# Designing a minibinder for a HEPN domain-containing protein

The target is a HEPN domain-containing protein from unclassified Candidatus Bathyarchaeota.

Target sequence: MEDCSTNIVERHLSKAVERLRAAEKLLIDGYYEDAVSRAYYAMYHAAMAALATLNVFPRTHEGVVSEFGRRFVLTGIFQRELGRSLAEVKAARETYEYTVVAEASRSEAEHILSKARFFVKTVKGYVKAYVNGKKSKPTSSQVET

Starting binder: NREEEIKFAFLIAVMIAKNAKEKGEDPKEFYEKNREKYHDAFEDFPDGFAELLDDGFDELLKLLQ

In silico complex, binder last:
């Protein structure tokens, strides 16, 4: 039976990649507010994958931002820019979702996607390296029975 | 930018060595046997990051002597 924590981590990473691809297509097609929303959820799922490696499962978006900052930024694992980017993109999504007259410009959406790309790339690399350290080789004579 | 990548590669090298130690394995042998998997984890990074990771791990091993 495979480790359930590893499965949860990998499912969050898959969703992060999927959301980022959707954000890129929406940006290209000129749907800037939708691109911002998908970029946020890409970063959200990447952060959730990282937190899942520690068995931390926040129940709110504010909890995700707070726990990511506490566990990965204040500890020095990730630079402060990643914590700021997560909070900023969350706030941008909230503005465009809940403020009927607010509109995202192309340049703002491009800037936000730049933050999301860097965030997802960096967090995904860390999480995959972490998970690789926990896996064992399937056919090694030393591994099993 | 490059300075930040070097620092991040070194932090990853420290994590790898810690994982090897937790498993009771020699860090050098552990990294050598898993090198490709660790390189693949950073496939989205610019070309040359895998070399930064190798270099960071070698530097870590020197510091541990």
């Amino acid at each position: 039976m495979e480790d359930c924590s590893t499965n949860i981590v990998e499912r969050h990473l898959s969703k992060a990649v999927e959301r980022l691809r959707a954000a890129e297509k929406l940006l290209i097609d000129g749907y800037y507010e939708d691109a911002v929303s998908r970029a946020y959820y890409a970063m959200y799922h990447a952060a959730m994958a990282a937190l899942a490696t520690l068995n931390v499962f926040p129940r709110t978006h504010e909890g995700v931002v707070s726990e990511f900052g506490r566990r990965f930024v204040l500890t020095g694992i990730f630079q402060r820019e990643l914590g700021r980017s997560l909070a900023e993109v969350k706030a941008a999504r909230e503005t465009y979702e809940y403020t009927v007259v607010a509109e995202a410009s192309r340049s703002e959406a491009e800037h936000i996607l730049s933050k999301a790309r860097f965030f997802v790339k960096t967090v995904k690399g860390y999480v995959k390296a972490y998970v690789n350290g926990k896996k064992s080789k399937p056919t090694s004579s030393q591994v099993e029975t | 930018n490059r300075e930040e990548e070097i620092k991040f590669a070194f932090l990853i090298a420290v994590m790898i060595a810690k994982n090897a130690k937790e498993k009771g394995e020699d860090p050098k042998e552990f990294y050598e046997k898993n090198r490709e998997k660790y390189h693949d984890a950073f496939e989205d990074f610019p070309d040359g990051f895998a070399e930064l990771l190798d270099d960071g791990f070698d530097e870590l091993l020197k510091l541990l002597q």

Every structure and binding effect described here is predicted by computation, not measured.

## Round 1

Problem: What happens when a binder loop takes E to D at position 43 and D to G at position 44?

Solution: The pair is predicted to weaken binding greatly, and the variant cannot be placed reliably. E43 only grazes target K128, but D44 lies against target K121 and forms a salt bridge with K124. Glycine's lack of charge may be to blame.

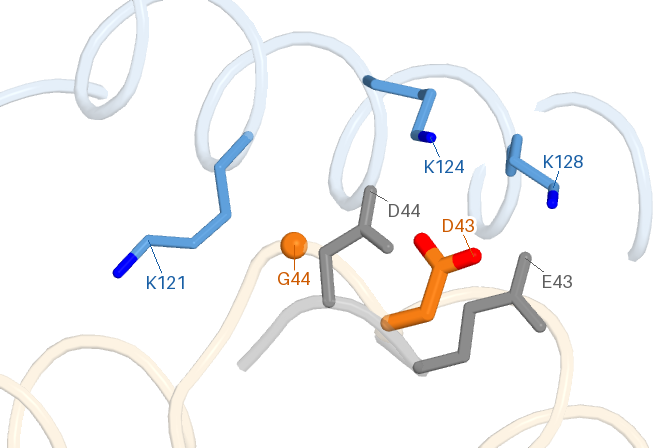
E to D at 43 and D to G at 44, overlaid on the earlier pose near target K121, K124 and K128, with old side chains gray, new ones orange and target residues blue. The close-ups each come from a single predicted structure, whose polar contacts are dashed; the text goes by what most predictions agree on, which may be fewer bonds.

## Round 2

Problem: How does F to Y at position 42, in helix 2, affect the binder?

Solution: Predicted binding weakens sharply, with no dependable pose. F42 rests on target G125 and A129, a small-residue patch that probably accommodates a hydroxyl poorly.

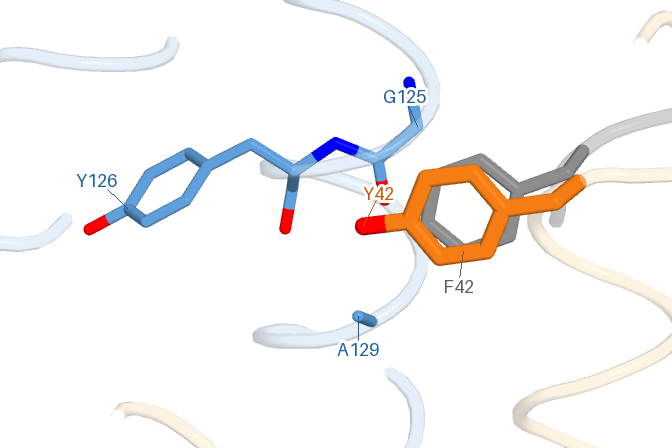
F to Y at 42, with target G125, Y126 and A129.

## Round 3

Problem: What about F to Q at position 8, in helix 1, with A to W at position 41, in helix 2?

Solution: Binding is predicted to be far weaker, and placement becomes uncertain. F8 meets target F78 and T122, while A41 nestles against target K128 and A129. Either lost aromatic contact or crowding by tryptophan could be responsible.

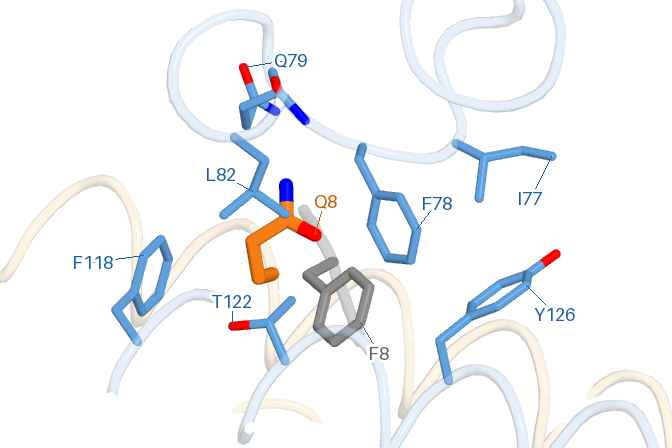
F to Q at 8, with target F78, T122 and Y126.

## Round 4

Problem: Suppose F to Y at position 42 comes with F to P at loop position 45. What follows?

Solution: Predicted binding weakens greatly, leaving no trustworthy pose. Proline removes the ring lying against target K121 and T122, but tyrosine at 42 is damaging alone, so proline's share is unknown.

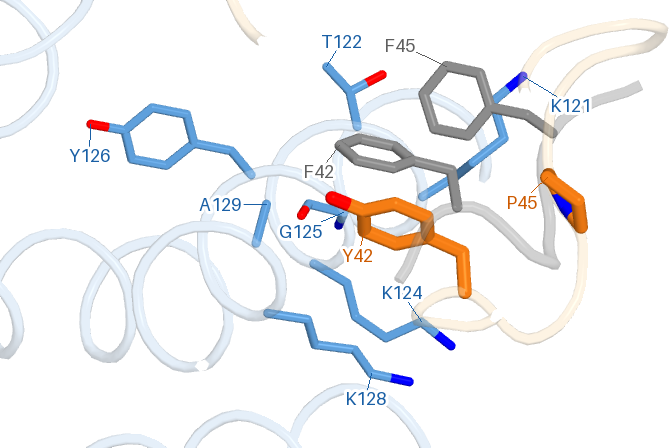
F to Y at 42 and F to P at 45, overlaid on the earlier pose near target K121, T122, G125 and A129.

## Round 5

Problem: How does that loop respond to E to H at position 43 and F to I at position 45?

Solution: The mutations are predicted to weaken binding severely, and no clear pose emerges. Histidine removes a negative charge near target K128, and isoleucine may cover target K121 and T122 less well than a flat ring.

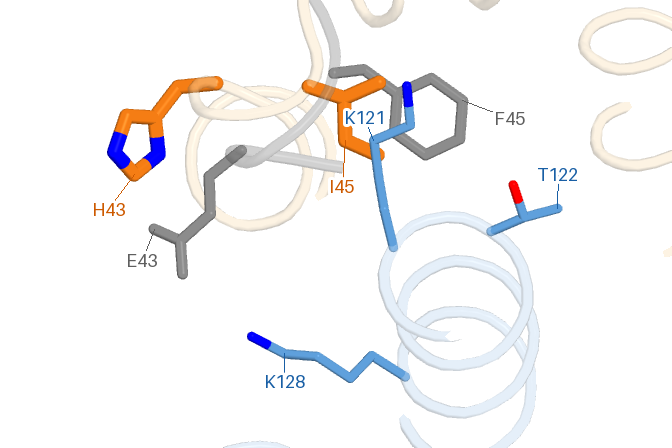
E to H at 43 and F to I at 45, overlaid on the earlier pose near target K121, T122 and K128.

## Round 6

Problem: What does L to S at position 11, in helix 1, do?

Solution: It is predicted to strengthen binding, and this variant becomes the incumbent. Leucine only brushes target G76 and I77, whereas serine hydrogen-bonds to the I77 backbone. A small polar group seems to suit this loop. Elsewhere, binder K23 bonds to target K134's backbone and binder F30 reaches target G133, though binder Y38 leaves target N132.

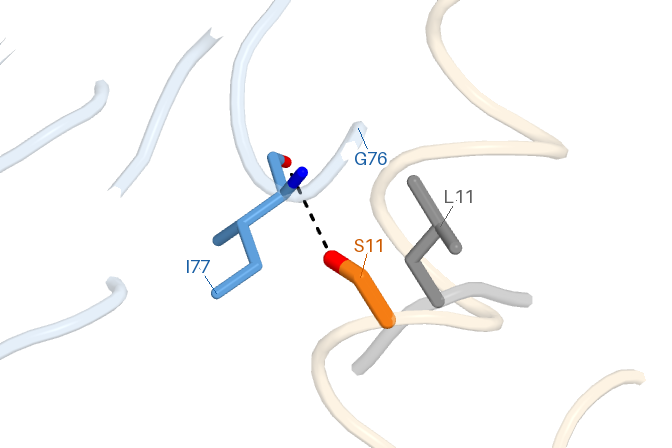
L to S at 11, with target G76 and I77.

## Round 7

Problem: How do E to F at position 4, in helix 1, and K to R at position 33, in helix 2, fare?

Solution: Predicted binding weakens. F4 keeps target Q79 and adds F118. R33 retains the hydrogen bond to target K137's backbone, trades one with T139 for one with S136, and touches P138. Binder S11 loses its bond to target I77, so added contact guarantees nothing.

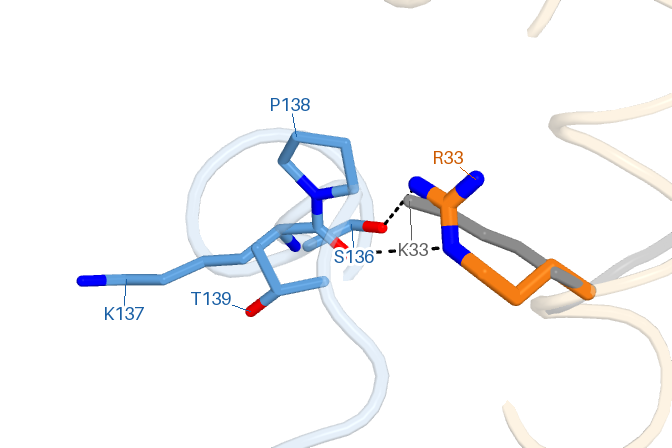
K to R at 33, with target S136, K137, P138 and T139.

## Round 8

Problem: What if helix 1 takes I to T at position 12 and N to L at position 19?

Solution: Together they are predicted to strengthen binding, and both are carried forward. T12 largely gives up isoleucine's contact with target Y126, but L19 settles against target Y130, G133 and K134, which asparagine only skims. That nonpolar contact may explain the gain, though neither mutation is tested alone. Binder S11's bond to target I77 disappears here too, so it is evidently dispensable.

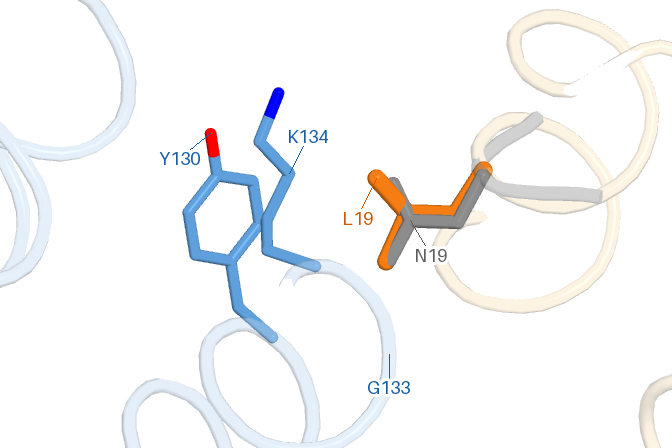
N to L at 19, with target Y130, G133 and K134.

## Round 9

Problem: Does L to K at position 52, in helix 3, matter?

Solution: Predicted binding is essentially unchanged, and the incumbent stays. Neither side chain keeps any lasting contact with the target, which probably explains the indifference.

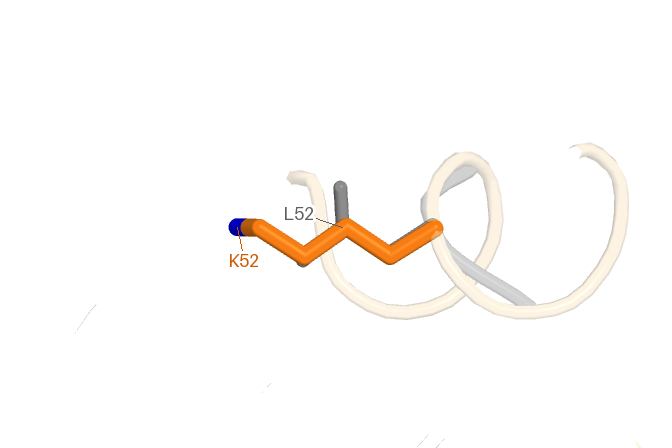
L to K at 52, with no target residue near enough to draw.

## Round 10

Problem: What comes of E to F at position 4 with K to Q at position 7, both in helix 1?

Solution: The pair is predicted to weaken binding. F4 again adds target F118 to Q79, and Q7 hydrogen-bonds to target G76's backbone, where lysine makes no regular contact. These gains do not explain the decline, but F4, shared with round 7, is a suspect.

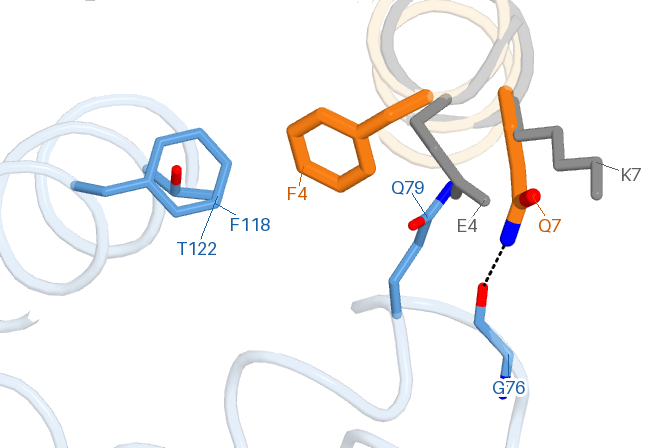
E to F at 4 and K to Q at 7, with target G76, Q79 and F118.

## Round 11

Problem: How does helix 2 take K to R at position 33 with Y to F at position 38?

Solution: Binding is predicted to strengthen, making this the new incumbent. R33 hydrogen-bonds to target S136, replacing lysine's contacts with K137 and T139. F38 keeps target A129 and adds G133, while binder L19 slips off target K134. Shedding the hydroxyl may let the ring sit closer, but the credit belongs to the pair.

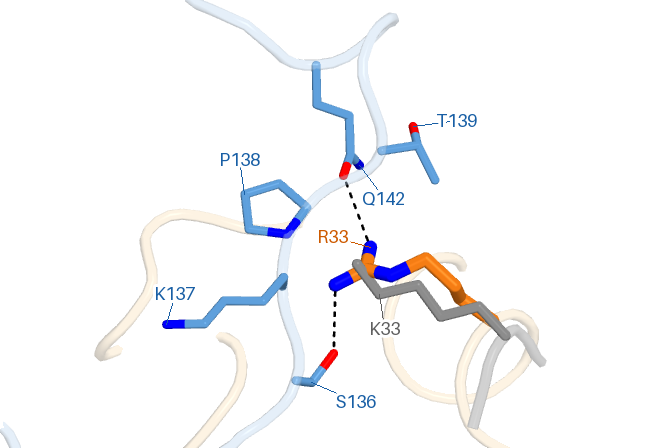
K to R at 33, with target S136, K137 and T139.

## Round 12

Problem: What results from K to R at position 23, in helix 1, and F to W at position 42?

Solution: Predicted binding becomes much weaker. R23 preserves the backbone hydrogen bonds to target K134 and S136, but binder E22 loses its salt bridge to K134. W42 keeps target G125 and Y126 yet loses A129, suggesting that the larger ring fits poorly.

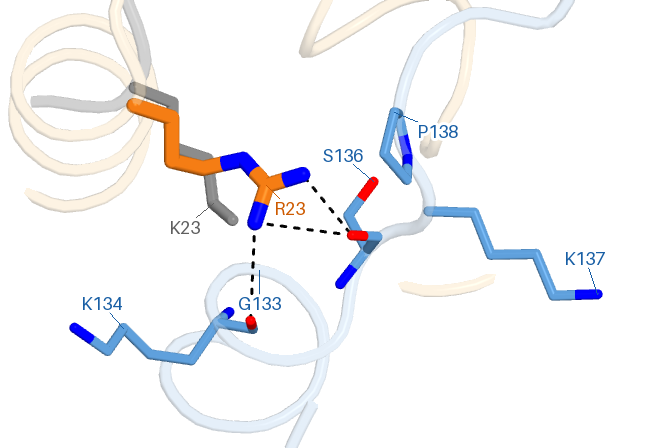
K to R at 23, with target K134 and S136.

## Round 13

Problem: What do F to M at position 38 and A to L at position 41 do in helix 2?

Solution: They are predicted to weaken binding greatly. M38 holds target A129 but loses G133, while L41 keeps alanine's partners, target K128 and A129. Despite some new contacts, binder K37 loses its hydrogen bond to target N132, F42 leaves target Y126, and D44's salt bridge to target K124 breaks. Leucine may be wedging the helices apart.

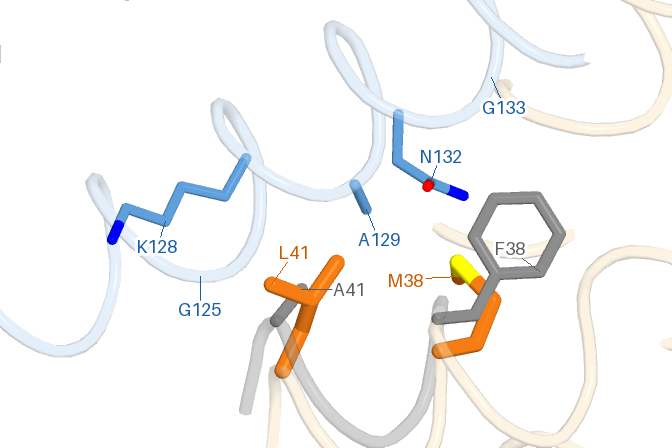
F to M at 38 and A to L at 41, with target K128, A129 and G133.

## Round 14

Problem: And if A to L at position 41 is paired with E to G at loop position 25?

Solution: A large weakening is again predicted. Position 25 only grazes target P138 with either residue. L41 additionally reaches target N132, but binder K37 and F42 suffer the same losses as before, and R33 releases target S136. The repetition points toward bulk at 41, without isolating it.

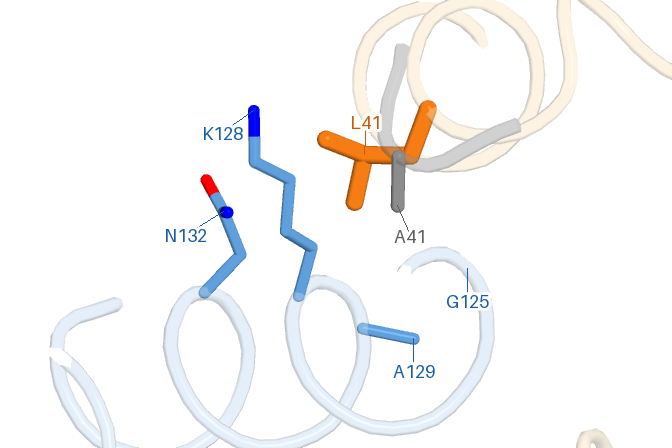
A to L at 41, with target K128, A129 and N132.

## Round 15

Problem: How do E to D at position 4 and M to L at position 15, in helix 1, compare with the incumbent?

Solution: Predicted binding stays about level, so neither is kept. D4 still meets target Q79, and L15 takes over methionine's contacts with target Y126, A129 and Y130. Similar chemistry apparently does the same job.

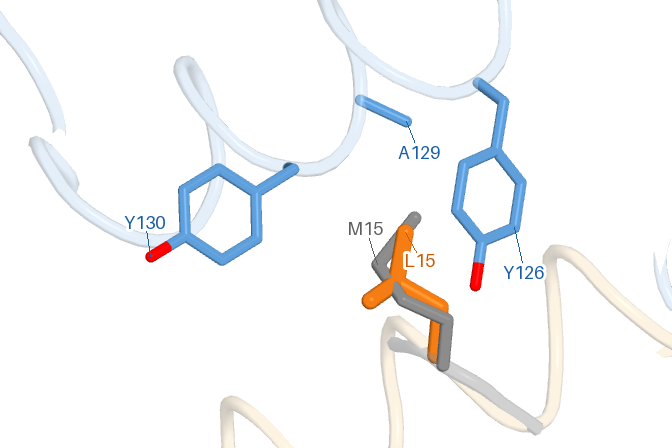
M to L at 15, with target Y126, A129 and Y130.

## Round 16

Problem: What is the effect of R to H at position 33?

Solution: Little change in binding is predicted, and arginine stays. H33 only brushes target Q142, and binder positions 30, 33 and 34 all give up contacts with target S136. These appear dispensable, although binder L19's return to target K134 may compensate.

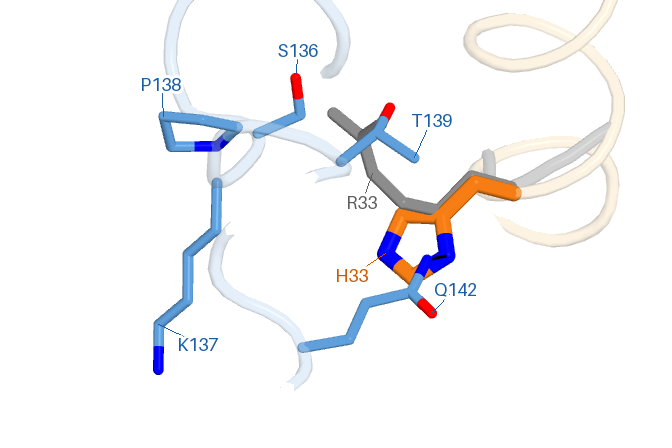
R to H at 33, with target S136 and Q142.

## Round 17

Problem: What happens with K to N at position 23?

Solution: Predicted binding hardly moves, and the incumbent remains. The shorter N23 loses the backbone hydrogen bonds to target K134 and S136, merely skimming G133 and S136. Those bonds may be worth little, or be offset as binder L19 regains target K134.

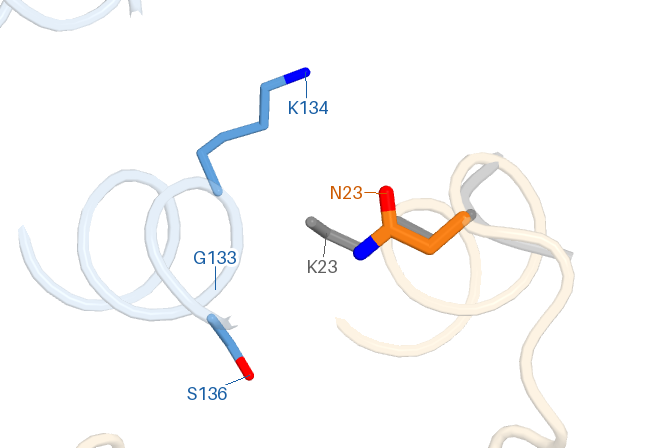
K to N at 23, with target G133, K134 and S136.

## Round 18

Problem: How does helix 2 fare with F to L at position 30 and F to L at position 42?

Solution: Binding is predicted to weaken drastically. L30 scarcely reaches target G133 and S136, and L42 keeps only target G125, losing Y126 and A129. Binder E22's salt bridge to target K134 also goes. Leucine probably cannot cover these shallow surfaces as a ring does.

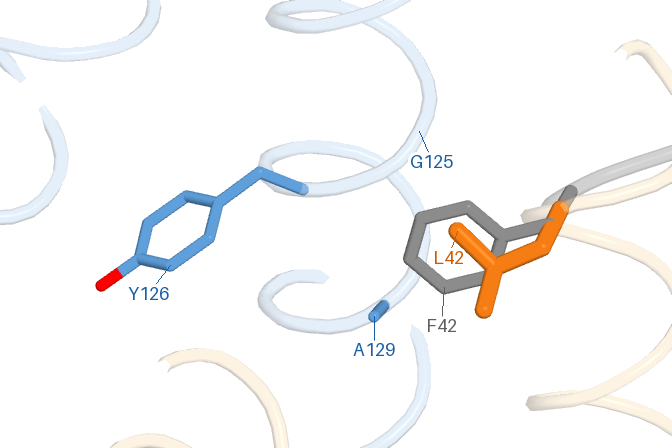
F to L at 42, with target G125, Y126 and A129.

## Round 19

Problem: What does M to Y at position 15 do?

Solution: It is predicted to weaken binding greatly. Y15 touches target Y126 and Y130 but loses A129, and binder K23 and R33 lose their hydrogen bonds to target S136. Since leucine is tolerated here, the rigid, polar-tipped ring probably fits badly between the target's tyrosines.

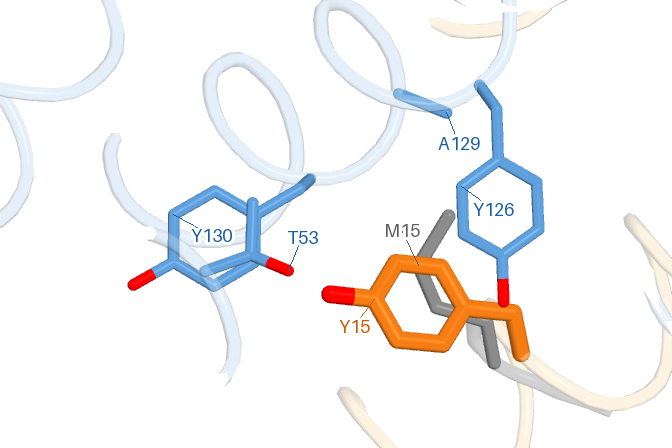
M to Y at 15, with target Y126, A129 and Y130.

## What the target wants

The best design is round 11's, predicted to bind far more strongly than the start. It carries L to S at 11, I to T at 12, N to L at 19, K to R at 33 and Y to F at 38.

Final binder: NREEEIKFAFSTAVMIAKLAKEKGEDPKEFYERNREKFHDAFEDFPDGFAELLDDGFDELLKLLQ

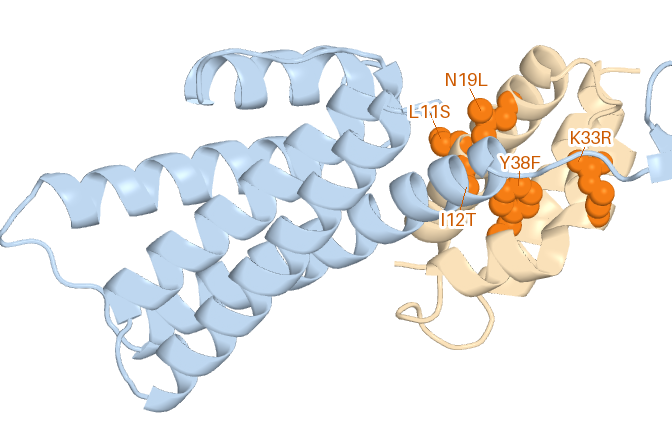
The final complex, with the target pale blue, the binder pale orange and side chains that differ from the start as orange spheres.

The predictions favor nonpolar cover for the target helix from K121 to K134, especially around G125, A129 and G133. On the binder, that means phenylalanine at 42, alanine at 41, and methionine or leucine at 15. Leucine at 19 and phenylalanine at 8, 30, 38 and 45 are also favored, though only on evidence from paired mutations.

Around this core, the predictions favor a small polar residue at binder position 11, which in the final model hydrogen-bonds to target G76's backbone. Acidic side chains suit the target's lysines: binder E22, E43 and D44 pair with target K134, K128 and K124, respectively. Binder positions 23, 33 and 52 tolerate the single substitutions tried.

The predictions argue against tyrosine at binder positions 15 and 42 and, less directly, against tryptophan or leucine at 41 or 42, phenylalanine at 4, and disturbing the loop from 43 to 45.